A proline sits in the middle of the edge this nanobody was built to cover. It lies on a strand of a DUF1805 domain-containing protein from Paenibacillus, the target, and its ring leaves the backbone there without the usual NH to offer a partner. Every structure and every binding outcome described here was computed, not measured at the bench, so whether any of these designs really binds is unknown.

Target sequence: MMQMVPYILDNGKTVIGVEVKLPKTTLLVWMTDKGYIMCGALDVELLNRDLAERGILAGRAVGVRTLEQLMEAPLESVTTHAEQIGIHVGMSGKDALLLLS

Starting nanobody sequence: EVQLVESGGGLVQPGGSLRLSCAASGSTDDIEAQAWYRQAPGKGRELVAGIYLYVGTNYADSVKGRFTISRDNAKNTLYLQMNSLRPEDTAVYYCAFIRVDSFTVKPLDYWGQGTLVTVSS

A model of the two together, with the target as the first chain:
Amino acid sequence: MMQMVPYILDNGKTVIGVEVKLPKTTLLVWMTDKGYIMCGALDVELLNRDLAERGILAGRAVGVRTLEQLMEAPLESVTTHAEQIGIHVGMSGKDALLLLS
Amino acid sequence: EVQLVESGGGLVQPGGSLRLSCAASGSTDDIEAQAWYRQAPGKGRELVAGIYLYVGTNYADSVKGRFTISRDNAKNTLYLQMNSLRPEDTAVYYCAFIRVDSFTVKPLDYWGQGTLVTVSS
């Protein structure tokens, strides 16, 4: 089962949430045209090591089971490129999305 | 196609209340978010409140505790209850209904024409 939903950030810009319910797990993403935040399934080390040339702006939050939780949870890991634009570990998903919008 | 008509605006004294309505017609089955925006003279349009499928609601800091967004699915109508109105709430208020185009994965917005709220003694 898959759902896509919009959310309007405090700066008036719309981000897109995606929820995919798989057997025994739920995949969660909030995305903009520039990048995304994702649940614990995101392999941030792979993005930084093997795919660095793509310049991916992303962060991951762990222990989230809903799009609302992902919006509010602190990021546990972020890509190197995300750090370069001010996204850091501990930042809320919402604050990271503001920098990505 | 969705068509939106706002109503309920008018002149009100500071401290007063108004209830805005946004009546929707057309197919709304794929609408995932509904929001109120406002635009004061000489300023940009700003989010006032939103209500979202699966995510809940949000409010601009300037209206928290005074305004309440709600909807009536049977009437296909979005509401904004505005209490404790202040002169700085003076603006044209717009409703917006938003879907995600599943092919492009981008928002598609439908807008009303707006209703004027003037808060003045």
């Amino acid at each position: 089962m898959m759902q896509m939903v919009p959310y309007i950030l405090d700066n008036g810009k719309t981000v897109i949430g995606v929820e995919v319910k798989l057997p025994k797990t739920t995949l969660l993403v909030w995305m903009t045209d520039k990048g995304y935040i994702m649940c614990g399934a995101l392999d941030v080390e792979l993005l930084n090591r093997d795919l660095a040339e793509r310049g991916i702006l992303a962060g991951r939050a762990v222990g989230v089971r809903t799009l609302e939780q992902l919006m509010e949870a602190p990021l546990e890991s972020v890509t190197t490129h995300a750090e370069q634009i001010g996204i850091h570990v501990g930042m809320s998903g919402k604050d990271a999305l503001l920098l990505l919008s | 196609e969705v068509q939106l008509v706002e109503s309920g605006g008018g002149l009100v004294q500071p401290g007063g209340s108004l209830r805005l309505s946004c009546a929707a017609s057309g197919s709304t089955d794929d609408i995932e978010a509904q929001a109120w925006y406002r635009q004061a003279p000489g300023k940009g349009r700003e989010l006032v409140a939103g209500i979202y499928l699966y995510v809940g609601t949000n409010y601009a800091d300037s209206v928290k505790g005074r305004f309440t967004i709600s909807r009536d699915n049977a009437k296909n109508t979005l509401y904004l209850q505005m209490n404790s109105l202040r002169p700085e709430d003076t603006a044209v208020y717009y409703c917006a209904f938003i879907r995600v185009d599943s092919f492009t994965v981008k928002p598609l917005d439908y807008w009303g024409q707006g209703t004027l709220v003037t808060v003045s003694s």

The proline is P6, in the target strand running from Q3 to L9. In the starting model, four nanobody residues touched it: E32 and A33 from CDR1, and I98 and V100 from CDR3. From CDR2, Y52 and N58 hydrogen-bonded to the backbone of target I8, while V55 lay against target Y7 and W30. At the far end of CDR3, P107 rested on target T14. This starting nanobody was the first current lead.

## Mutant 1: N58Y

This mutant carried one replacement in CDR2, N58Y. Note on N58Y: binding was predicted to go down, and by a large margin, so the current lead stayed. N58 had hydrogen-bonded to target Y7 and to the backbone of I8. The model could not place the mutant reliably, so Y58's contacts are unknown. Tyrosine is much larger than asparagine, and its bulk probably did not suit this spot.

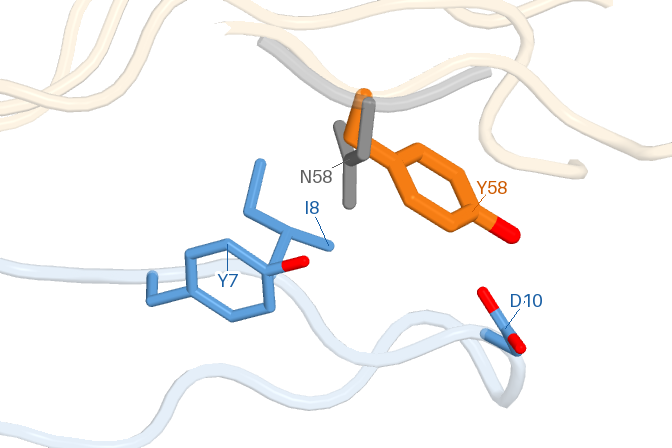
Close-up of N58Y laid onto the earlier design's pose, with the old side chain in gray, the new one in orange and target residues Y7, I8 and D10 in blue. Throughout, dashed lines are the polar contacts of just the one model drawn; the discussion ignores those that don't recur across predictions.

## Mutant 2: Y52V and P107W

Two replacements came together, Y52V in CDR2 and P107W in CDR3. With both adopted, the target was expected to be held much more weakly, and neither was kept. Y52 had touched target Y7 and I8 and hydrogen-bonded to I8's backbone; P107 had rested on T14. No trustworthy placement emerged for the mutant. Valine's side chain cannot hydrogen-bond, which may have contributed, but the pair cannot be separated here.

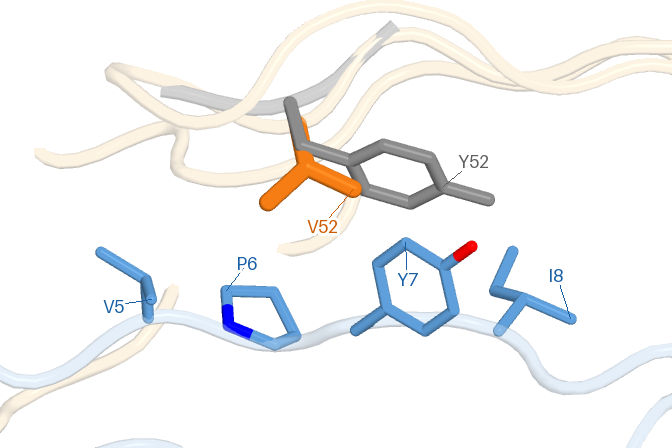
Close-up of Y52V laid onto the earlier design's pose, beside target residues V5, P6, Y7 and I8.

## Mutant 3: V100W

The replacement was V100W, in CDR3. Given V100W, the variant was expected to fall far short of the current lead in binding the target, and the lead did not change. V100 had nestled among target M4, V5, P6 and I16, an entirely hydrophobic group. Tryptophan is hydrophobic too, so size is the likelier problem. The model gave no dependable view of where W100 would go.

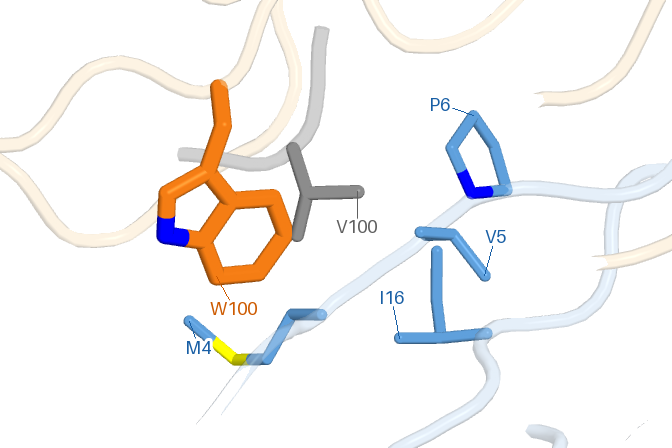
Close-up of V100W laid onto the earlier design's pose, with target residues M4, V5, P6 and I16.

## Mutant 4: Y52H and P107V

This mutant revisited two positions with different side chains, Y52H and P107V. In our computational screen, the pair was predicted to strengthen binding greatly, and both were carried forward in a new current lead. H52 kept the contacts with target Y7 and I8 and the hydrogen bond to I8's backbone. V107 still touched T14 and added I16, a plausible gain for a hydrophobic side chain.

Framework residues shifted as well: Y37 left I8 but hydrogen-bonded to the backbone of target G12, and L47 reached D10. E32 lost V5, and N58 no longer lay against Y7. The credit belongs to the pair, not to either replacement.

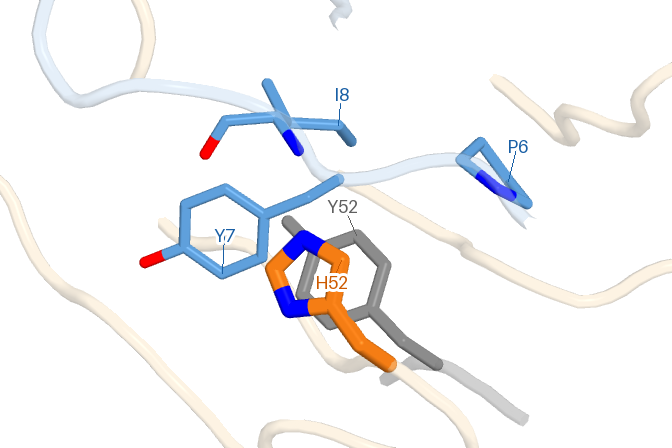
Close-up of Y52H with target residues P6, Y7 and I8.

## Mutant 5: A33L

The single replacement was A33L, in CDR1. Under A33L, binding to the target was predicted to be much worse, and the current lead stood. A33 had been touching target P6 and I8. The mutant's pose was too uncertain to read. Leucine is hydrophobic like alanine but considerably larger, so crowding is a reasonable guess.

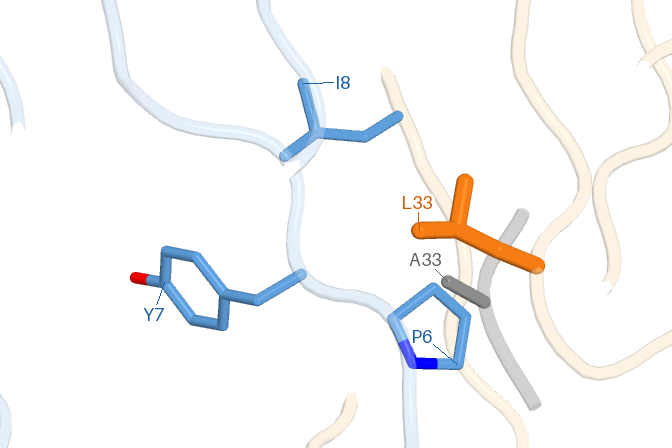
Close-up of A33L with target residues P6, Y7 and I8.

## Mutant 6: E32I and V100Y

Here E32I in CDR1 was paired with V100Y in CDR3. Note on the pair: binding was predicted to go down sharply, and neither replacement was kept. E32 had touched target P6, while V100 had sat among M4, V5, P6 and I16. The model settled on no clear arrangement for the mutant. Tyrosine brings both bulk and a polar hydroxyl to that hydrophobic group, a likely difficulty, though E32I may have done some of the harm.

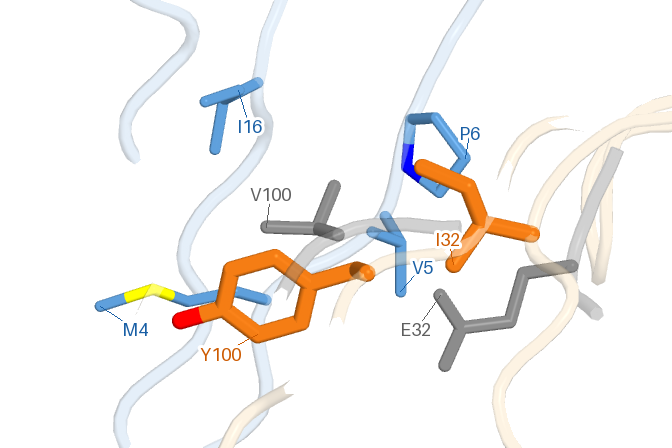
Close-up of V100Y and E32I laid onto the earlier design's pose, with target residues M4, V5, P6 and I16.

## Mutant 7: E32Y and Y54E

E32Y in CDR1 was joined by Y54E in CDR2. With both adopted, the target was expected to be held about equally tightly, so the current lead was retained. Y32 touched target V5 as well as P6, where E32 had touched only P6. E54 kept V5 but lost Y54's contact and hydrogen bond with Q3. A gain at one position may have offset a loss at the other, but this mutant cannot show that.

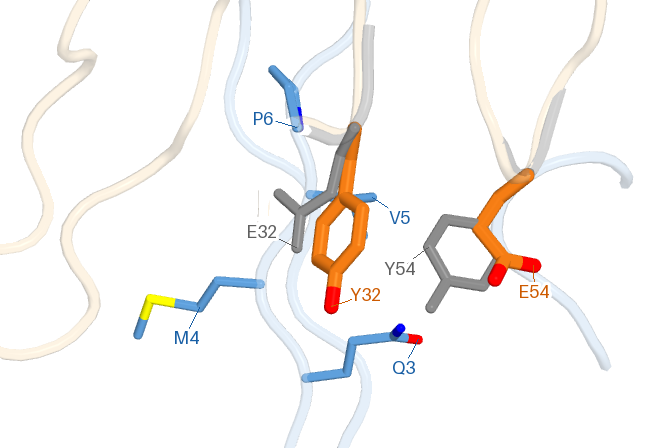
Close-up of Y54E and E32Y with target residues Q3, M4, V5 and P6.

## Mutant 8: A33F

This mutant returned to CDR1 with A33F. Given A33F, the variant was expected to fall far short of the current lead in binding the target, and A33 remained. The alanine had touched target P6 and I8; F33 could not be positioned with confidence. As with A33L, a much larger hydrophobic side chain probably asked for more room than was available.

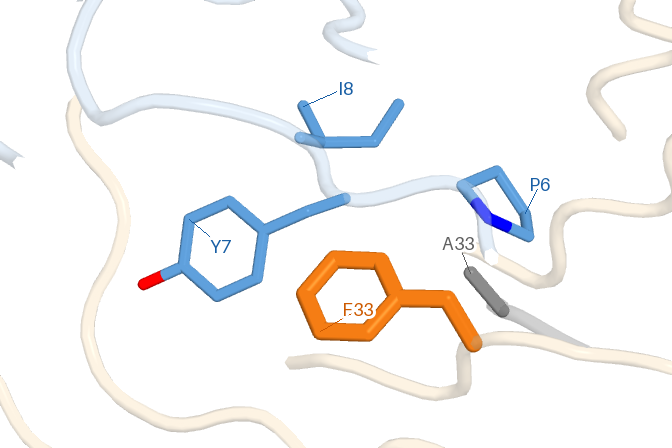
Close-up of A33F with target residues P6, Y7 and I8.

## Mutant 9: Y54M

The replacement was Y54M, in CDR2. In our computational screen, Y54M was predicted to leave binding essentially unchanged, and it was not carried forward. Y54 had touched target Q3 and V5 and hydrogen-bonded to Q3. M54 kept only V5. Losing the Q3 interactions without a predicted cost suggests that they mattered little.

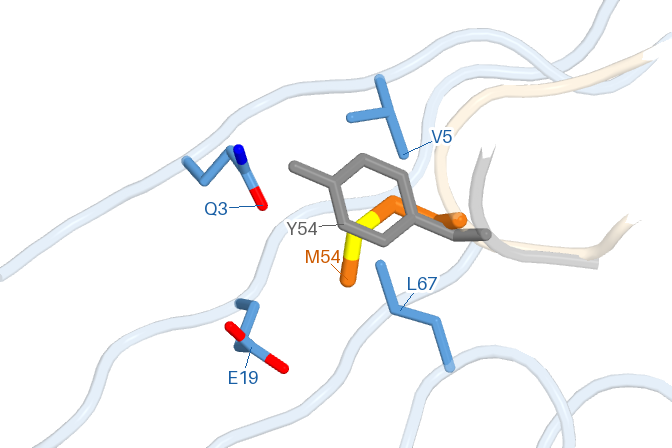
Close-up of Y54M with target residues Q3, V5, E19 and L67.

## Mutant 10: V55L

One CDR2 residue changed, V55L. Under V55L, binding to the target was predicted to be better, and the replacement entered a new current lead. L55 touched the same target residues as V55 had: Y7, W30 and E68. Nearby, Y54 lost its contact with Q3. The list of contacts therefore does not explain the gain; leucine's extra hydrophobic surface may have covered Y7 and W30 more fully.

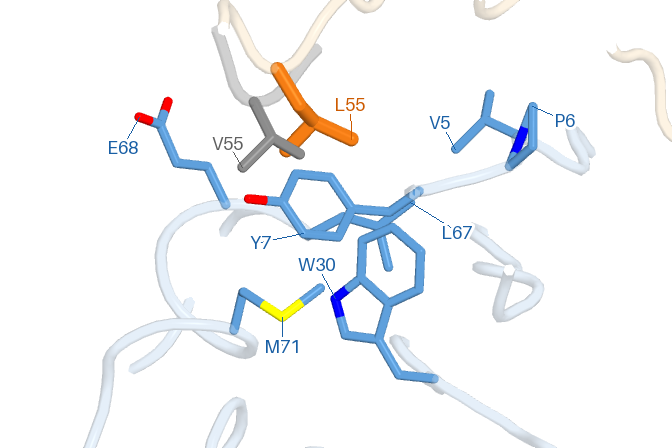
Close-up of V55L with target residues V5, P6, Y7, W30, L67, E68 and M71.

## Mutant 11: Y54E

Y54E now appeared alone, on the updated lead. Note on Y54E: binding was predicted to stay about where it was, and Y54 was retained. Y54 had been touching target V5, whereas E54 held no lasting contact with the target. Even a charged side chain was tolerated, which suggests that this position contributed little to the predicted binding.

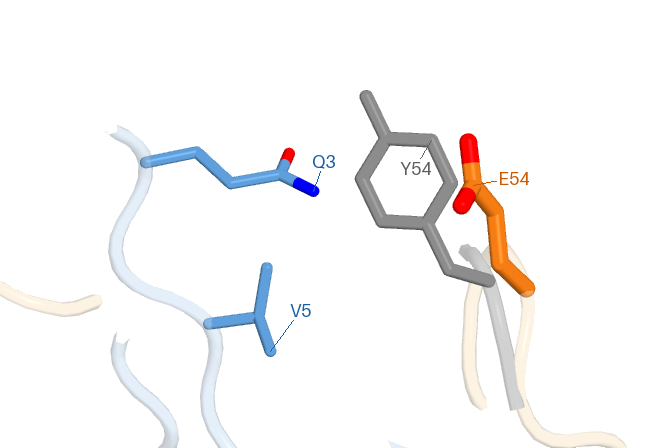
Close-up of Y54E with target residues Q3 and V5.

## Mutant 12: S102Y

The replacement was S102Y, in CDR3. Should S102Y be adopted, the target was expected to be held about equally tightly, so the current lead stood. S102 had made only fleeting contact with target M4. Y102 lay against Q3 and M4 and hydrogen-bonded to M4's backbone. The contacts do not explain why these additions brought no predicted benefit.

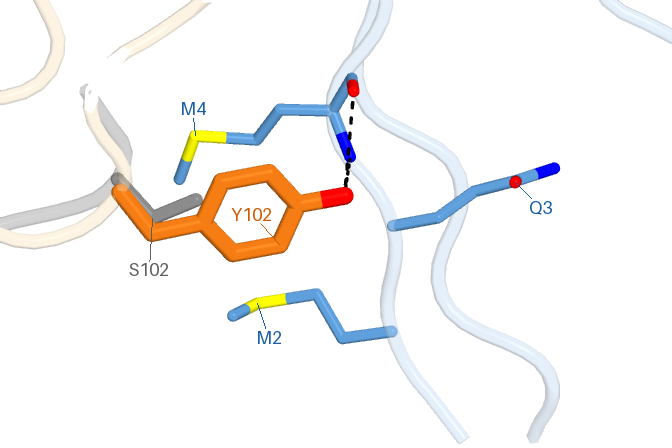
Close-up of S102Y with target residues M2, Q3 and M4.

## Mutant 13: H52F

This mutant tested the histidine in CDR2 with H52F. Given H52F, the variant was expected to fall far short of the current lead in binding the target, and H52 was kept. F52 still touched target Y7 and I8, but the hydrogen bond to I8's backbone was gone, and A33 lost its contact with I8. Phenylalanine is aromatic but has no hydrogen-bonding group, so the missing bond is a likely cause.

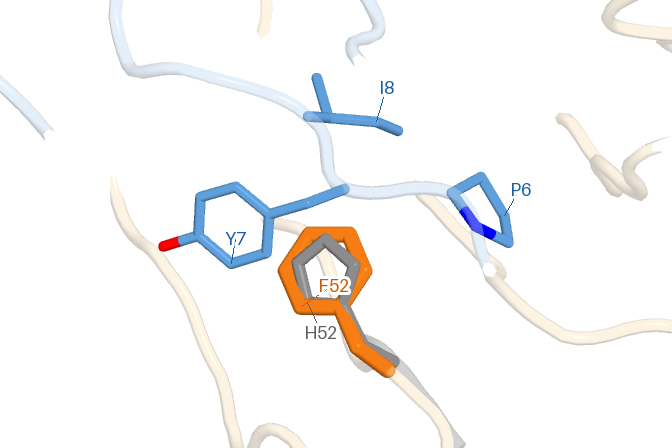
Close-up of H52F with target residues P6, Y7 and I8.

## Mutant 14: N58F and V107Q

N58F in CDR2 came with V107Q in CDR3. In our computational screen, the pair was predicted to weaken binding greatly, and neither was carried forward. N58 had hydrogen-bonded to the backbone of target I8 and to D10, while V107 had touched T14 and I16. The mutant's own contacts could not be resolved. Phenylalanine's side chain cannot make hydrogen bonds like those of N58, a probable cost, but V107Q may have contributed.

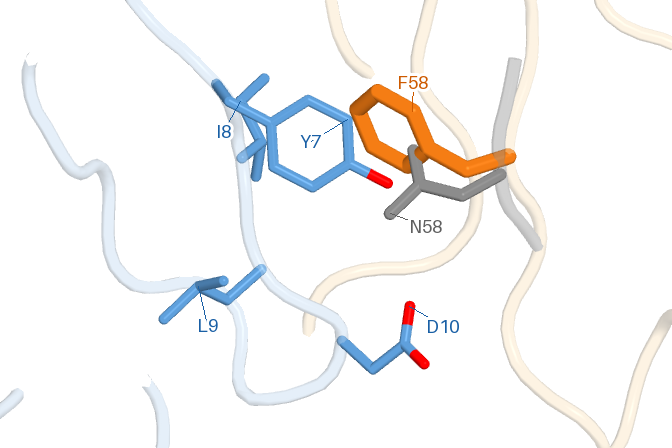
Close-up of N58F laid onto the earlier design's pose, with target residues Y7, I8, L9 and D10.

## Mutant 15: H52L

Position 52 changed again, this time by H52L. Under H52L, binding to the target was predicted to be much worse, and the current lead held. L52 still touched target Y7 and I8 but lost the hydrogen bond to I8's backbone. A33 also let go of P6 and I8, and L47 of D10. As with H52F, a side chain unable to hydrogen-bond probably could not do the histidine's work.

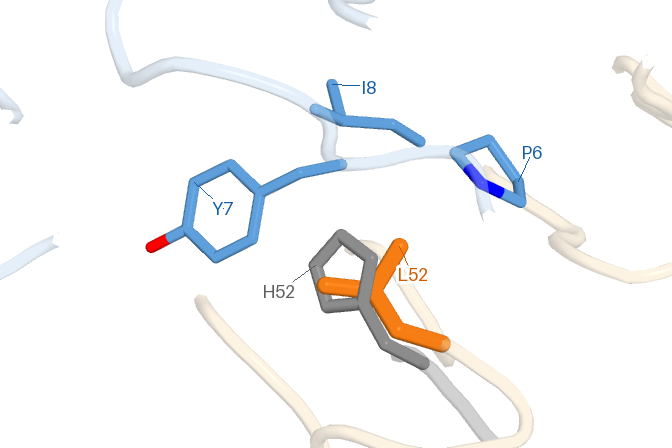
Close-up of H52L with target residues P6, Y7 and I8.

## Mutant 16: E32Q

The replacement was E32Q, in CDR1. Note on E32Q: binding was predicted to go up, and the mutant became the current lead. Q32 still touched target P6 and gained a hydrogen bond to the backbone of M4, although A33 lost its contacts with P6 and I8. Glutamine is close to glutamate in size but uncharged; the new bond probably outweighed those losses.

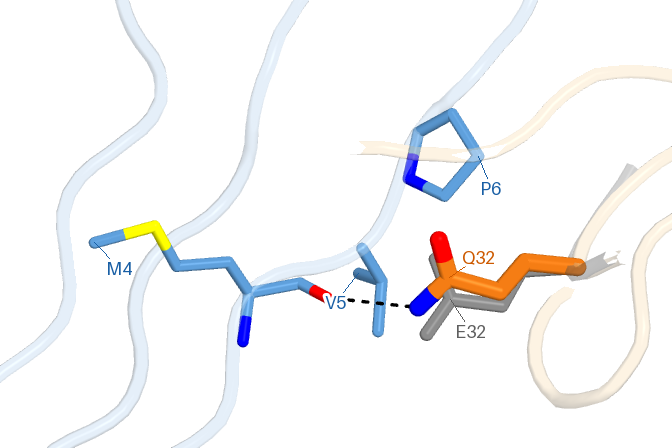
Close-up of E32Q with target residues M4, V5 and P6.

## Mutant 17: Y54L and L55F

Two neighbors in CDR2 changed together, Y54L and L55F. With both adopted, the target was expected to be held about equally tightly, so neither was kept. L54, like Y54, made only passing contact with target Q3 and V5. F55 stayed on Y7 and W30, gained V5 and L67, and lost E68. This trade in hydrophobic contacts may have roughly balanced out.

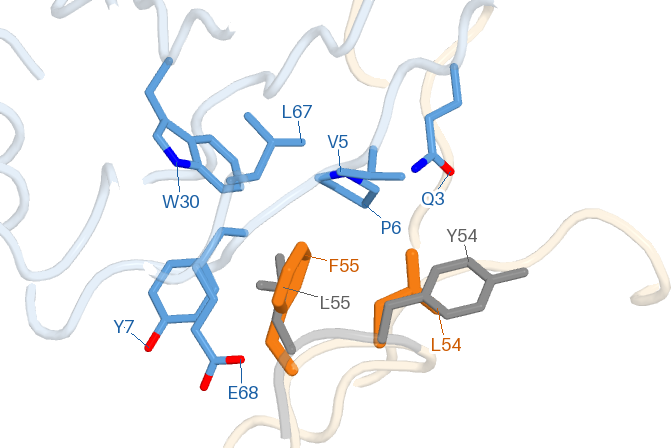
Close-up of L55F and Y54L with target residues Q3, V5, P6, Y7, W30, L67 and E68.

## The best design

The overall best was the E32Q mutant, which also carried Y52H, V55L and P107V. It was predicted to bind far better than the starting nanobody, with a confidently modelled interface.

Final nanobody sequence: EVQLVESGGGLVQPGGSLRLSCAASGSTDDIQAQAWYRQAPGKGRELVAGIHLYLGTNYADSVKGRFTISRDNAKNTLYLQMNSLRPEDTAVYYCAFIRVDSFTVKVLDYWGQGTLVTVSS

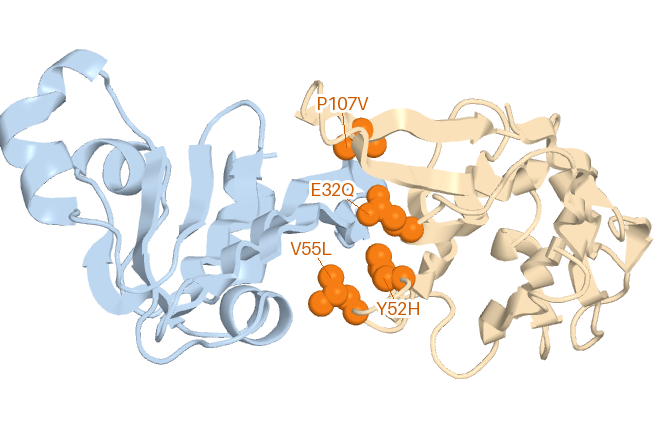
The whole final complex, with the target in pale blue, the binder in pale orange and the side chains that differ from the start shown as orange spheres.

## What this target wants from a binder

The predictions favor a binder that covers the strand around P6 with modest hydrophobic side chains and hydrogen-bonds to the backbone on either side of it. Position 52 carried much of the interface: it needs a side chain that touches Y7 and I8 and also bonds to I8's backbone. Histidine did both, while phenylalanine and leucine kept the touch, lost the bond and fared far worse.

N58 is best left as asparagine, bonded to I8's backbone and D10. Tyrosine was heavily penalized there, as was phenylalanine, though the latter was tested only alongside V107Q. Position 32 favored neutral, polar glutamine, which reached M4's backbone.

Size matters where the fit appears tight. A33 should stay small, since leucine and phenylalanine both fared far worse. V100 suits the pocket of M4, V5, P6 and I16; tryptophan was far worse alone, and tyrosine was far worse in company with E32I. At position 55, facing Y7 and W30, leucine improved on valine, and phenylalanine looked comparable when paired with Y54L. Valine at 107 suits T14 and I16, although its benefit was never separated from that of Y52H.

Position 54 offers freedom instead: methionine and glutamate each left predicted binding about unchanged. The things to avoid are bulk at 33, 58 and 100, and the loss of hydrogen bonding at 52. Extra contacts alone are no guarantee either, as S102Y showed.